The starting design is an 85-residue minibinder directed at the preprotein translocase subunit SecB from Listeria. All structures and outcomes described here come from prediction, and no binding has been measured.

Starting design: HEEEFEEEYELDDRYRLTIKAVIYEDGGRRRVDLSFQGPKGAKSFTLFLELFRRVYRAFAEKPIEEAREEVRELAEEFLEEAARQ

Target: MEPVIEFDAYEIINLEYKNVENQRIEELENESSNIQRTIKIGLSEDVTFGAVKLHISVVDNENNREINLEILGKFIINGELSKDEASLYLGTNGVAILYPYARSIISFISTLDSENAIVLPTINTSDNEPVEEKP

Predicted structure:
């Protein structure tokens, strides 16, 4: 049984934790999204290697904190896929592999400051967010 | 007035770790930023998180100048362990 994409490695590219001194404490209706996610797909020229980069930005206005995470998943492409097909698999299955790691990392980093633990809002399973690099 | 730290560490031209920190006067605000490039990220992700934790604590417990040696040692240990994988 050979998966079409096979995960090879994960790595954290960048992790940033910072306090913000003057956050908005009552941003009632205006773009109060506290989590932004960006996905970028990379492919080797011969479509034998793929990468998924997931960037998550969390703004926790209640606790005056921002977290930025870039995590990269590296994948081996075992099938003969077009670039469009490979991008689709990476954007779906690849992201599904990476996302739980991103949630774990953010949960971990939120406990570094024991005085004000960051509690991520419950973003749904998040698989229904708008992803703009659709073919 | 803020204090800044930024150093880059390399091993074998294949592994690169950048550590940045900013300590603000307001007595608890700090920013710690770690970036790592290497061939085997998955195995090093646990090491990376432990490194982040230790670097964060070093800058929280000591002035930057006192933490500098500890942070360098942590970075070098991390790079050697990442390469050993």
């Amino acid at each position: 049984m050979e998966p079409v994409i096979e995960f090879d490695a994960y790595e954290i590219i960048n992790l940033e934790y910072k306090n913000v001194e003057n956050q908005r404490i009552e941003e009632l209706e205006n773009e109060s999204s506290n989590i932004q996610r960006t996905i970028k797909i990379g492919l080797s020229e011969d479509v034998t290697f793929g990468a998924v980069k997931l960037h998550i930005s969390v703004v926790d206005n209640e606790n005056n904190r921002e977290i930025n995470l870039e995590i990269l998943g590296k994948f081996i492409i075992n099938g003969e896929l077009s670039k469009d097909e490979a991008s689709l698999y990476l954007g779906t299955n690849g992201v599904a592999i990476l996302y739980p790691y991103a949630r774990s990392i953010i949960s971990f980093i939120s406990t570094l400051d024991s005085e004000n633990a960051i509690v991520l809002p419950t973003i749904n399973t998040s698989d229904n967010e708008p992803v703009e690099e659709k073919p | 007035h803020e204090e800044e730290f930024e150093e880059e560490y390399e091993l074998d031209d294949r592994y690169r770790l950048t550590i940045k920190a900013v300590i603000y006067e307001d007595g608890g605000r700090r920013r710690v930023d770690l970036s790592f490039q290497g061939p085997k990220g998955a195995k090093s992700f646990t090491l990376f998180l432990e490194l982040f934790r230790r670097v964060y604590r070093a800058f929280a417990e000591k002035p930057i100048e006192e933490a500098r040696e500890e942070v360098r040692e942590l970075a070098e240990e991390f790079l050697e362990e990442a390469a050993r994988q």

The binder lays its third strand alongside a target strand, pairing its V32, L34 and F36 with the target's Y17, L15 and I13 through backbone hydrogen bonds. Its first helix presents F45, F48, L49, F52, R53 and Y56 to a hydrophobic surface that includes the target's I12, L15, Y17, I105, F108, I109 and L112.

Each candidate is made from, and compared with, the best design so far, called the reference. Mutations always refer to the binder.

## Candidate 1: F48P

F48P is predicted to be severely damaging. The helical F48 rests against the target's I12, whereas the proline variant has no reliable placement on the target. Proline lacks a backbone amide hydrogen, so it probably disrupts the helix as well as removing the ring. The starting design remains the reference.

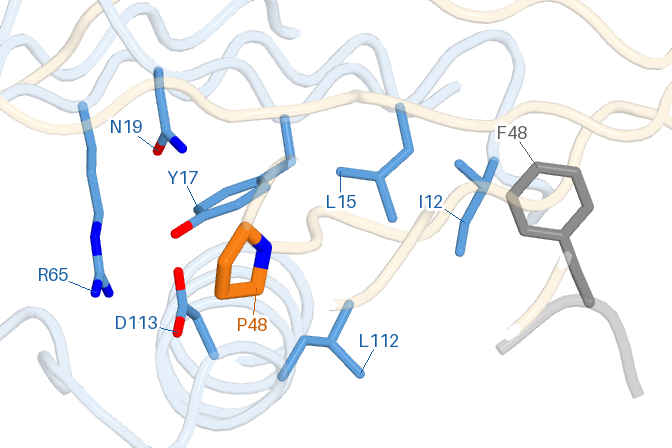
F48P overlaid on the earlier pose near the target's I12 and L15, with the old side chain gray, the new one orange and target residues blue. Dashes in these pictures mark polar contacts in a single prediction; the text follows the consensus of the predictions, so the two can differ.

## Candidate 2: Y56W

Y56W comes out far ahead in the prediction. At this helix position, tyrosine contacts the target's Y17 and L112. Tryptophan keeps both and also reaches N19 and D113, suggesting that its larger ring covers the site more fully. Binder A42 loses its backbone pairing with target Y10, but L49 gains contact with target I109. Y56W is carried forward.

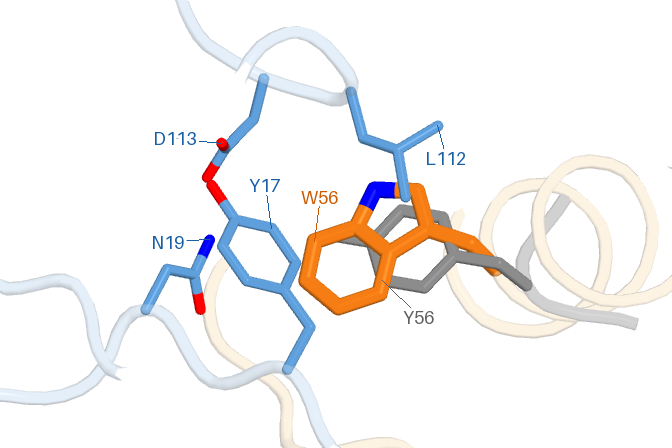
Y56W with the target's Y17, N19, L112 and D113.

## Candidate 3: F45T

F45T is predicted to be advantageous. Phenylalanine, early in the helix, lies against the target's Y10 and I105; threonine keeps Y10 and exchanges I105 for I12. A less bulky side chain may let this end of the helix settle closer to the target strand. F45T joins the reference.

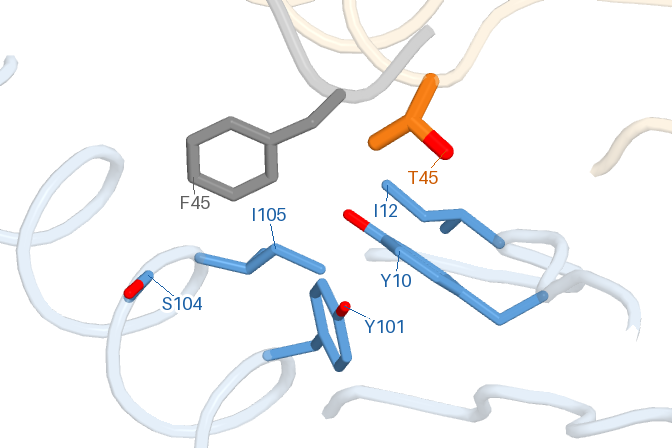
F45T with the target's Y10, I12 and I105.

## Candidate 4: F36T/K43R

F36T/K43R is predicted to be tolerated, with no clear gain. The binder shifts, so that strand residue 36 pairs with the target's L15 instead of I13. In the loop, R43 forms a salt bridge with target D8, where lysine had no stable partner. Binder R30 loses its hydrogen bonds to target N19, and the gains and losses may cancel. Neither mutation is kept.

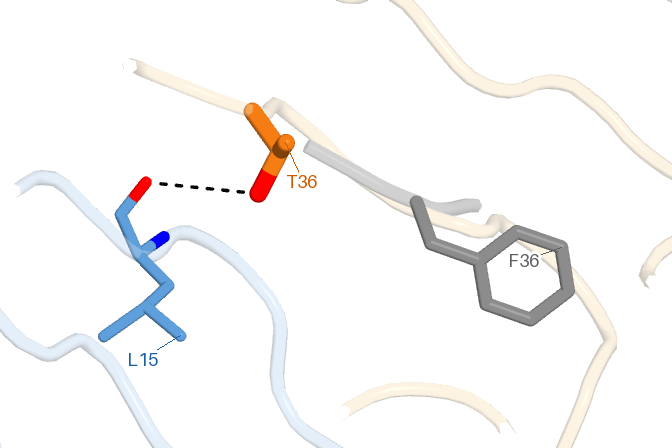
F36T beside the target's L15, with the old binder overlaid on the new pose.

## Candidate 5: T45F/F48I/R53I

T45F/F48I/R53I ranks far lower and is discarded. All three positions are helical. Restoring F45 trades the target's I12 for I105, reversing an earlier improvement. I48 retains target I12 but loses L15, while I53 touches F108 and L112 as arginine did. Poorer packing at 45 and 48 is plausible, though the mutations cannot be separated.

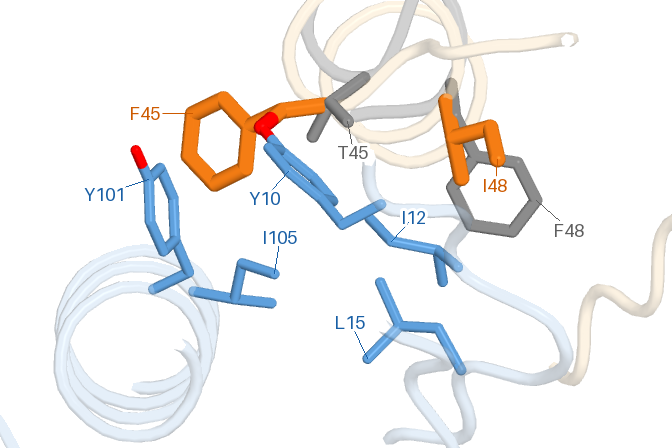
T45F and F48I with the target's Y10, I12, L15 and I105.

## Candidate 6: R30E

R30E is expected to be a much weaker binder and is not retained. This strand residue keeps its backbone pairing with the target's N19 but loses a further hydrogen bond to it, and binder R29 loses contact with target E21. These small changes hardly explain so large a drop. Reversing a charge near an acidic target may contribute.

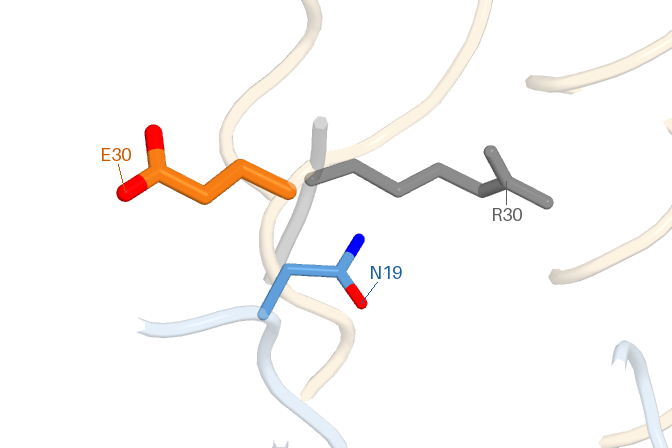
R30E beside the target's N19.

## Candidate 7: R31K/F36I

R31K/F36I comes out ahead in the prediction. The binder's strand slides by two residues, pairing I36 with the target's L15 where F36 paired with I13. R31 had contacted target K18 and formed a salt bridge with E16; K31 lies against N19 instead, and binder D33 now hydrogen-bonds to N19.

Candidate 4 shifted similarly without benefit, so the slide alone seems insufficient. Isoleucine may suit the strand by being both β-branched and hydrophobic, but neither mutation is tested alone. Both enter the reference.

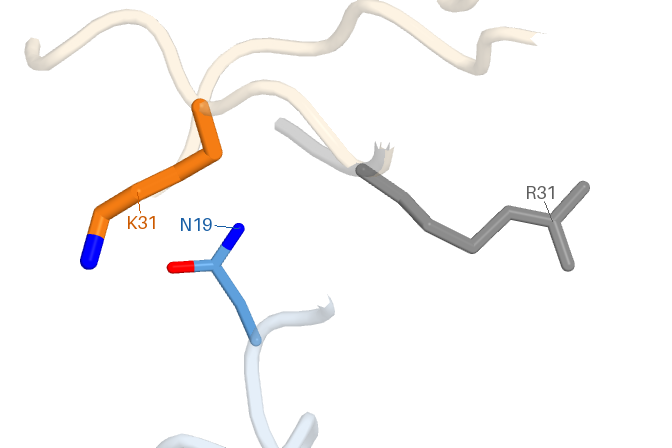
R31K beside the target's N19, with the old binder overlaid on the new pose.

## Candidate 8: D33A/G38E

D33A/G38E is predicted to be strongly damaging and is dropped. Both mutations lie in the pairing strand. Alanine still touches the target's K18 but loses the aspartate's hydrogen bonds to N19. E38 keeps the backbone pairing with target I13, while binder V32 and G41 lose hydrogen bonds to the target. The missing polar group, the new charge at 38, or both could be responsible.

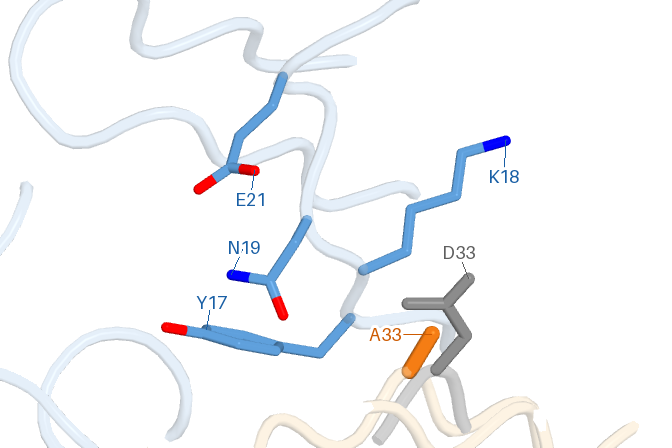
D33A with the target's Y17, K18, N19 and E21.

## Candidate 9: Y24F/L34I/A60K

Y24F/L34I/A60K ranks level with the reference, which stays. In the second strand, F24 makes firmer contact with the target's N19 than tyrosine did. I34 preserves the backbone pairing with target Y17. On the helix, K60 forms a salt bridge with target D113, where alanine had no lasting contact. Added contacts evidently need not improve a design.

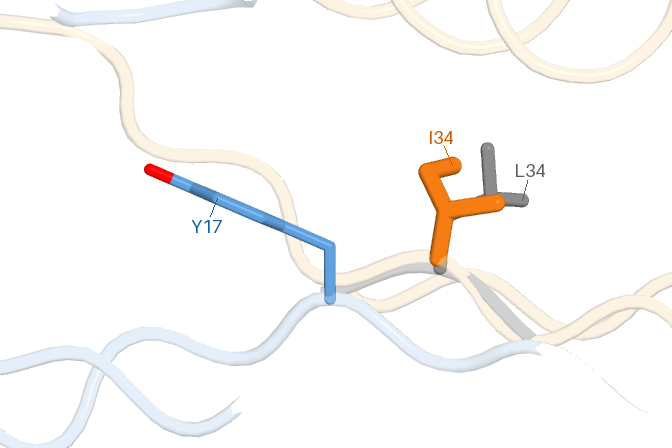
L34I beside the target's Y17.

## Candidate 10: D33N/Q37R/T45M

D33N/Q37R/T45M is predicted to be tolerated but is not adopted. N33 preserves the aspartate's contacts with the target's K18 and N19, suggesting that the charge is dispensable. Where Q37 only grazed target I13 and N14, arginine lies against them and forms a salt bridge with E70. M45 gives up a hydrogen bond to target Y10 and exchanges I12 for I105. These contacts resemble phenylalanine's, but the flexible methionine may fit more easily.

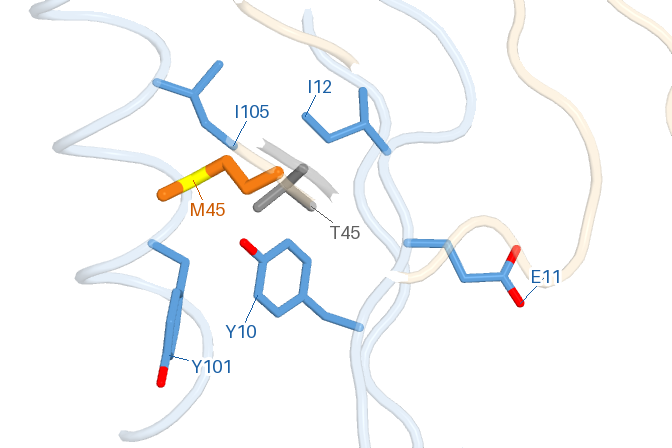
T45M with the target's Y10, I12 and I105.

## Candidate 11: A42V

A42V leaves the prediction essentially unchanged. Alanine in this loop just brushes the target's E11, and valine makes similarly marginal contact with Y10 and E11. The extra hydrophobic surface seems to find little to cover, and the reference keeps A42.

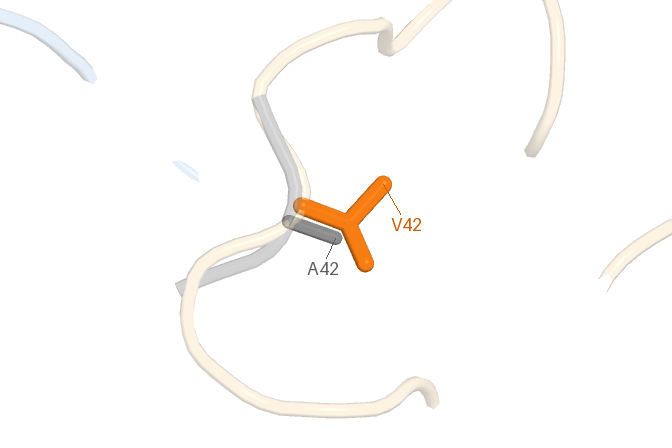
A42V, with no target residue close enough to be drawn.

## Candidate 12: A42V/F52L

A42V/F52L comes out behind in the prediction. The helical F52 spans the target's L15, E16, Y17, I109 and L112; leucine keeps L15 and I109 and gains F108 but loses the rest. V42 now pairs with target Y10, while binder G38 loses its pairing with I13. Since A42V alone is neutral, F52L is the likely cause, probably because leucine fills the site less completely. The reference stands.

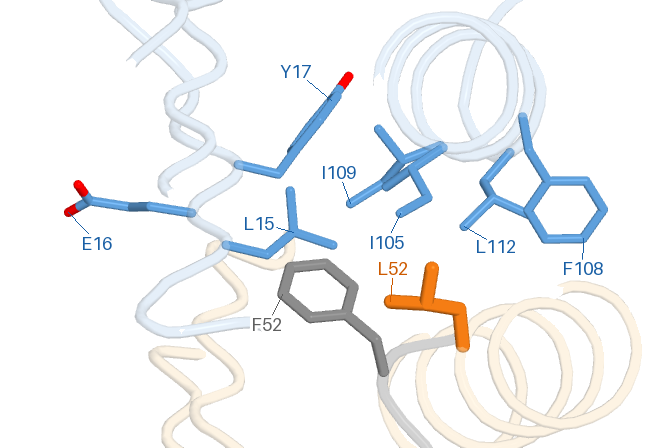
F52L with the target's L15, Y17, F108, I109 and L112.

## Candidate 13: Q37N/G38V/R53E

Q37N/G38V/R53E is expected to be a stronger binder. N37 hydrogen-bonds to the target's N14 and the backbone of I13, residues that glutamine only grazed. V38 maintains the pairing with I13, and valine generally favors a strand more than glycine does. On the helix, E53 keeps target L112 but loses F108. Binder A42 also gains backbone pairing with target I12. A better-ordered strand end could explain the gain, although no single mutation can be credited. All three are carried forward.

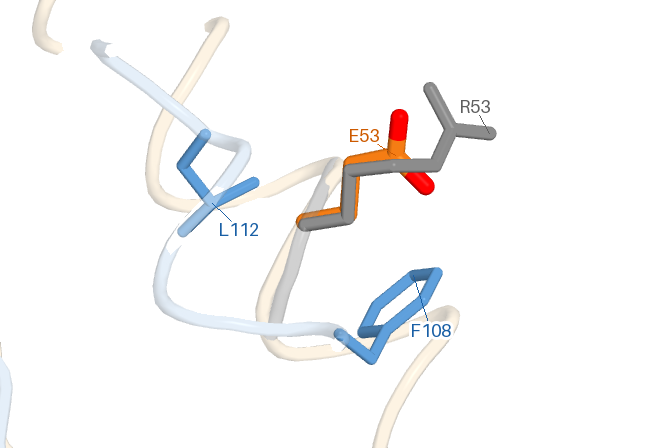
R53E with the target's F108 and L112.

## Candidate 14: S35D/W56Q

S35D/W56Q is predicted to be severely damaging and is set aside. In the reference, strand residue S35 sits against the target's E16, and W56 covers L112 and D113. The variant cannot be placed with confidence. Aspartate may repel E16, and glutamine lacks tryptophan's broad ring; either could unsettle the complex.

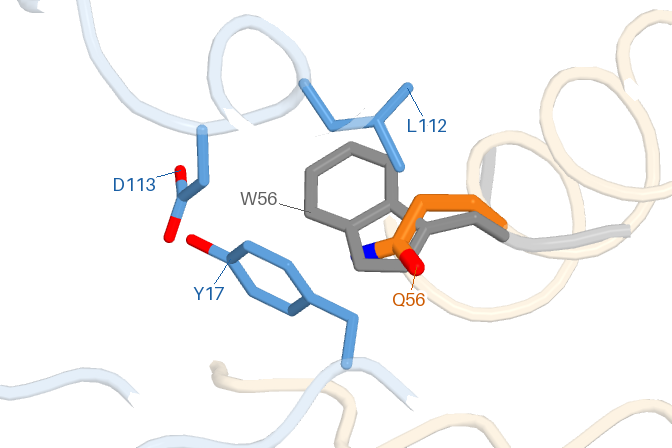
W56Q overlaid on the earlier pose near the target's Y17, L112 and D113.

## Candidate 15: L34Q/K43R/W56L

L34Q/K43R/W56L ranks far below the reference, which is retained. Q34 keeps the backbone pairing with the target's Y17 but makes a hydrophobic strand position polar. R43 loses lysine's contact with target E11 and approaches the like-charged K74. L56 holds target L112 but no longer reaches D113. The result fits a preference for a large ring at 56, without isolating it.

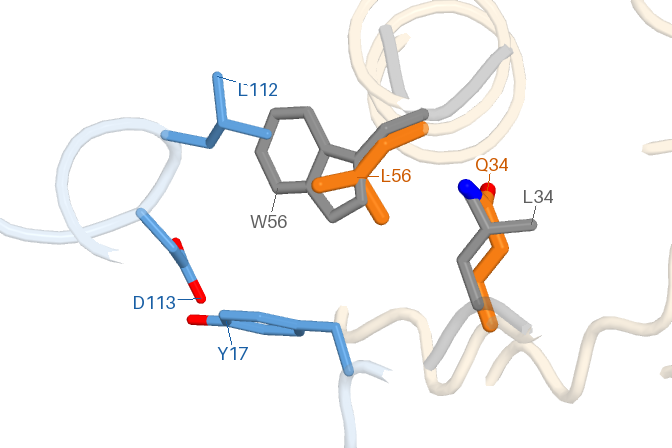
L34Q and W56L with the target's Y17, L112 and D113.

## Candidate 16: S35R

S35R is predicted to be tolerated, without benefit. Like serine, arginine lies against the target's E16, and it adds contact and a hydrogen bond with N14. Elsewhere, binder R29 loses a salt bridge with target D113, which may offset the gain. This strand position has room for a long basic residue, but the reference keeps S35.

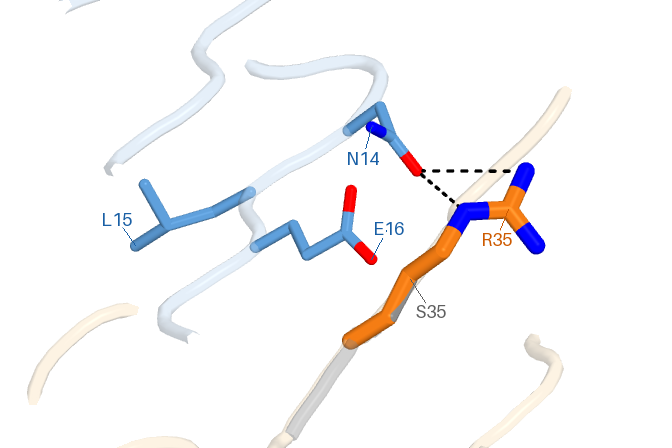
S35R with the target's N14, L15 and E16.

## Candidate 17: N37D/V38I

N37D/V38I is expected to be a weaker binder and is not kept. D37 loses asparagine's hydrogen bonds to the target's I13 and N14 and scarcely reaches either residue. I38 still pairs with I13, but binder A42 loses its pairing with target I12. A negative charge may be unwelcome where arginine earlier reached target E70, though the larger residue at 38 could also matter.

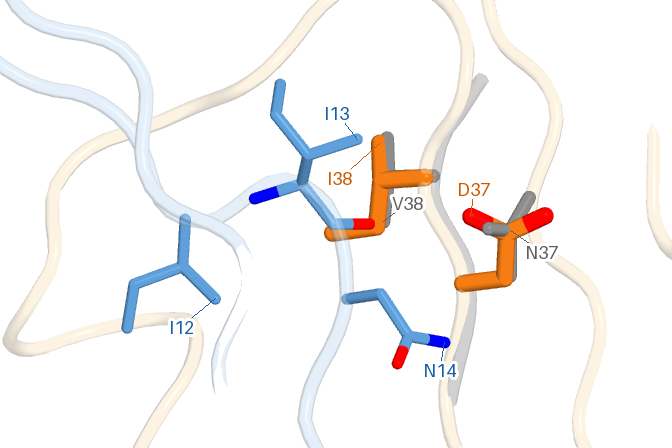
N37D and V38I with the target's I12, I13 and N14, the old binder overlaid on the new pose.

## Candidate 18: D33S/N37K

D33S/N37K ranks about equal to the reference and does not replace it. S33 preserves the contact with the target's K18 and the hydrogen bonds to N19, again suggesting that a small polar residue suffices. K37 rests against target N14 without asparagine's hydrogen bonds, while binder S35 gains one to N14. The bonds from 37 therefore appear replaceable.

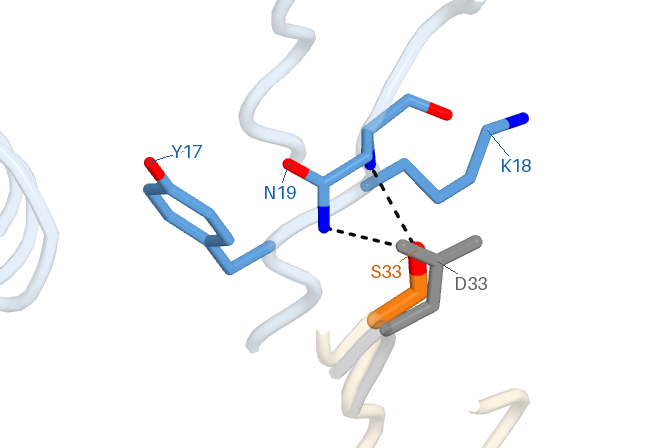
D33S with the target's Y17, K18 and N19.

## Candidate 19: F52R

F52R is predicted to be severely damaging and is rejected. Phenylalanine sits among the target's L15, Y17, I109 and L112, and with arginine no dependable complex emerges. The likely reason is the cost of burying a charge in this hydrophobic site.

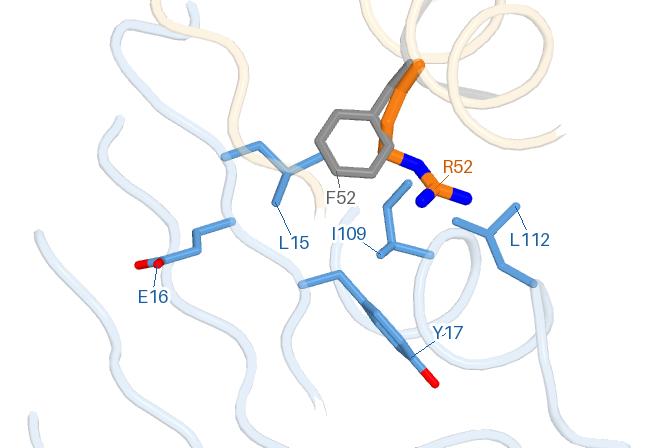
F52R overlaid on the earlier pose near the target's L15, Y17, I109 and L112.

## The final design

The best design is candidate 13, which differs from the start by R31K/F36I/Q37N/G38V/F45T/R53E/Y56W. It ranks far higher than the starting design, and its interface is predicted with confidence.

Final design: HEEEFEEEYELDDRYRLTIKAVIYEDGGRRKVDLSINVPKGAKSTTLFLELFERVWRAFAEKPIEEAREEVRELAEEFLEEAARQ

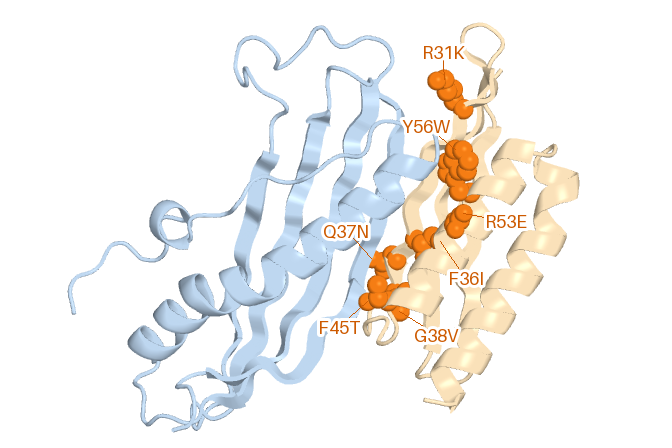
The final complex, with the target pale blue, the binder pale orange and the side chains that differ from the start as orange spheres.

## What the target wants

The predictions favor a binder that pairs with the target's strand and covers the adjacent hydrophobic surface with a helix. Binder residues 34, 36 and 38 pair with target Y17, L15 and I13, and the best design has hydrophobic side chains at all three. Position 33 appears to need a small polar residue that can hydrogen-bond to target N19: aspartate, asparagine or serine. Positions 35 and 37 accept neutral polar or basic residues.

On the helix, the favored residues are phenylalanine at 52, among target L15, Y17, I109 and L112, and tryptophan at 56, over L112 and D113. F48 and L49 complete the hydrophobic face against target I12, L15, I105, F108 and I109. Threonine is preferred to phenylalanine at 45, near target Y10 and I12.

The predictions argue against proline at 48, leucine or arginine at 52, and glutamate at 30. Smaller residues at 56, alanine at 33, glutamine at 34 and acidic residues at 35, 37 or 38 are also suspect, although each appears only alongside other mutations. Extra salt bridges at the edge of the interface bring no clear predicted gain.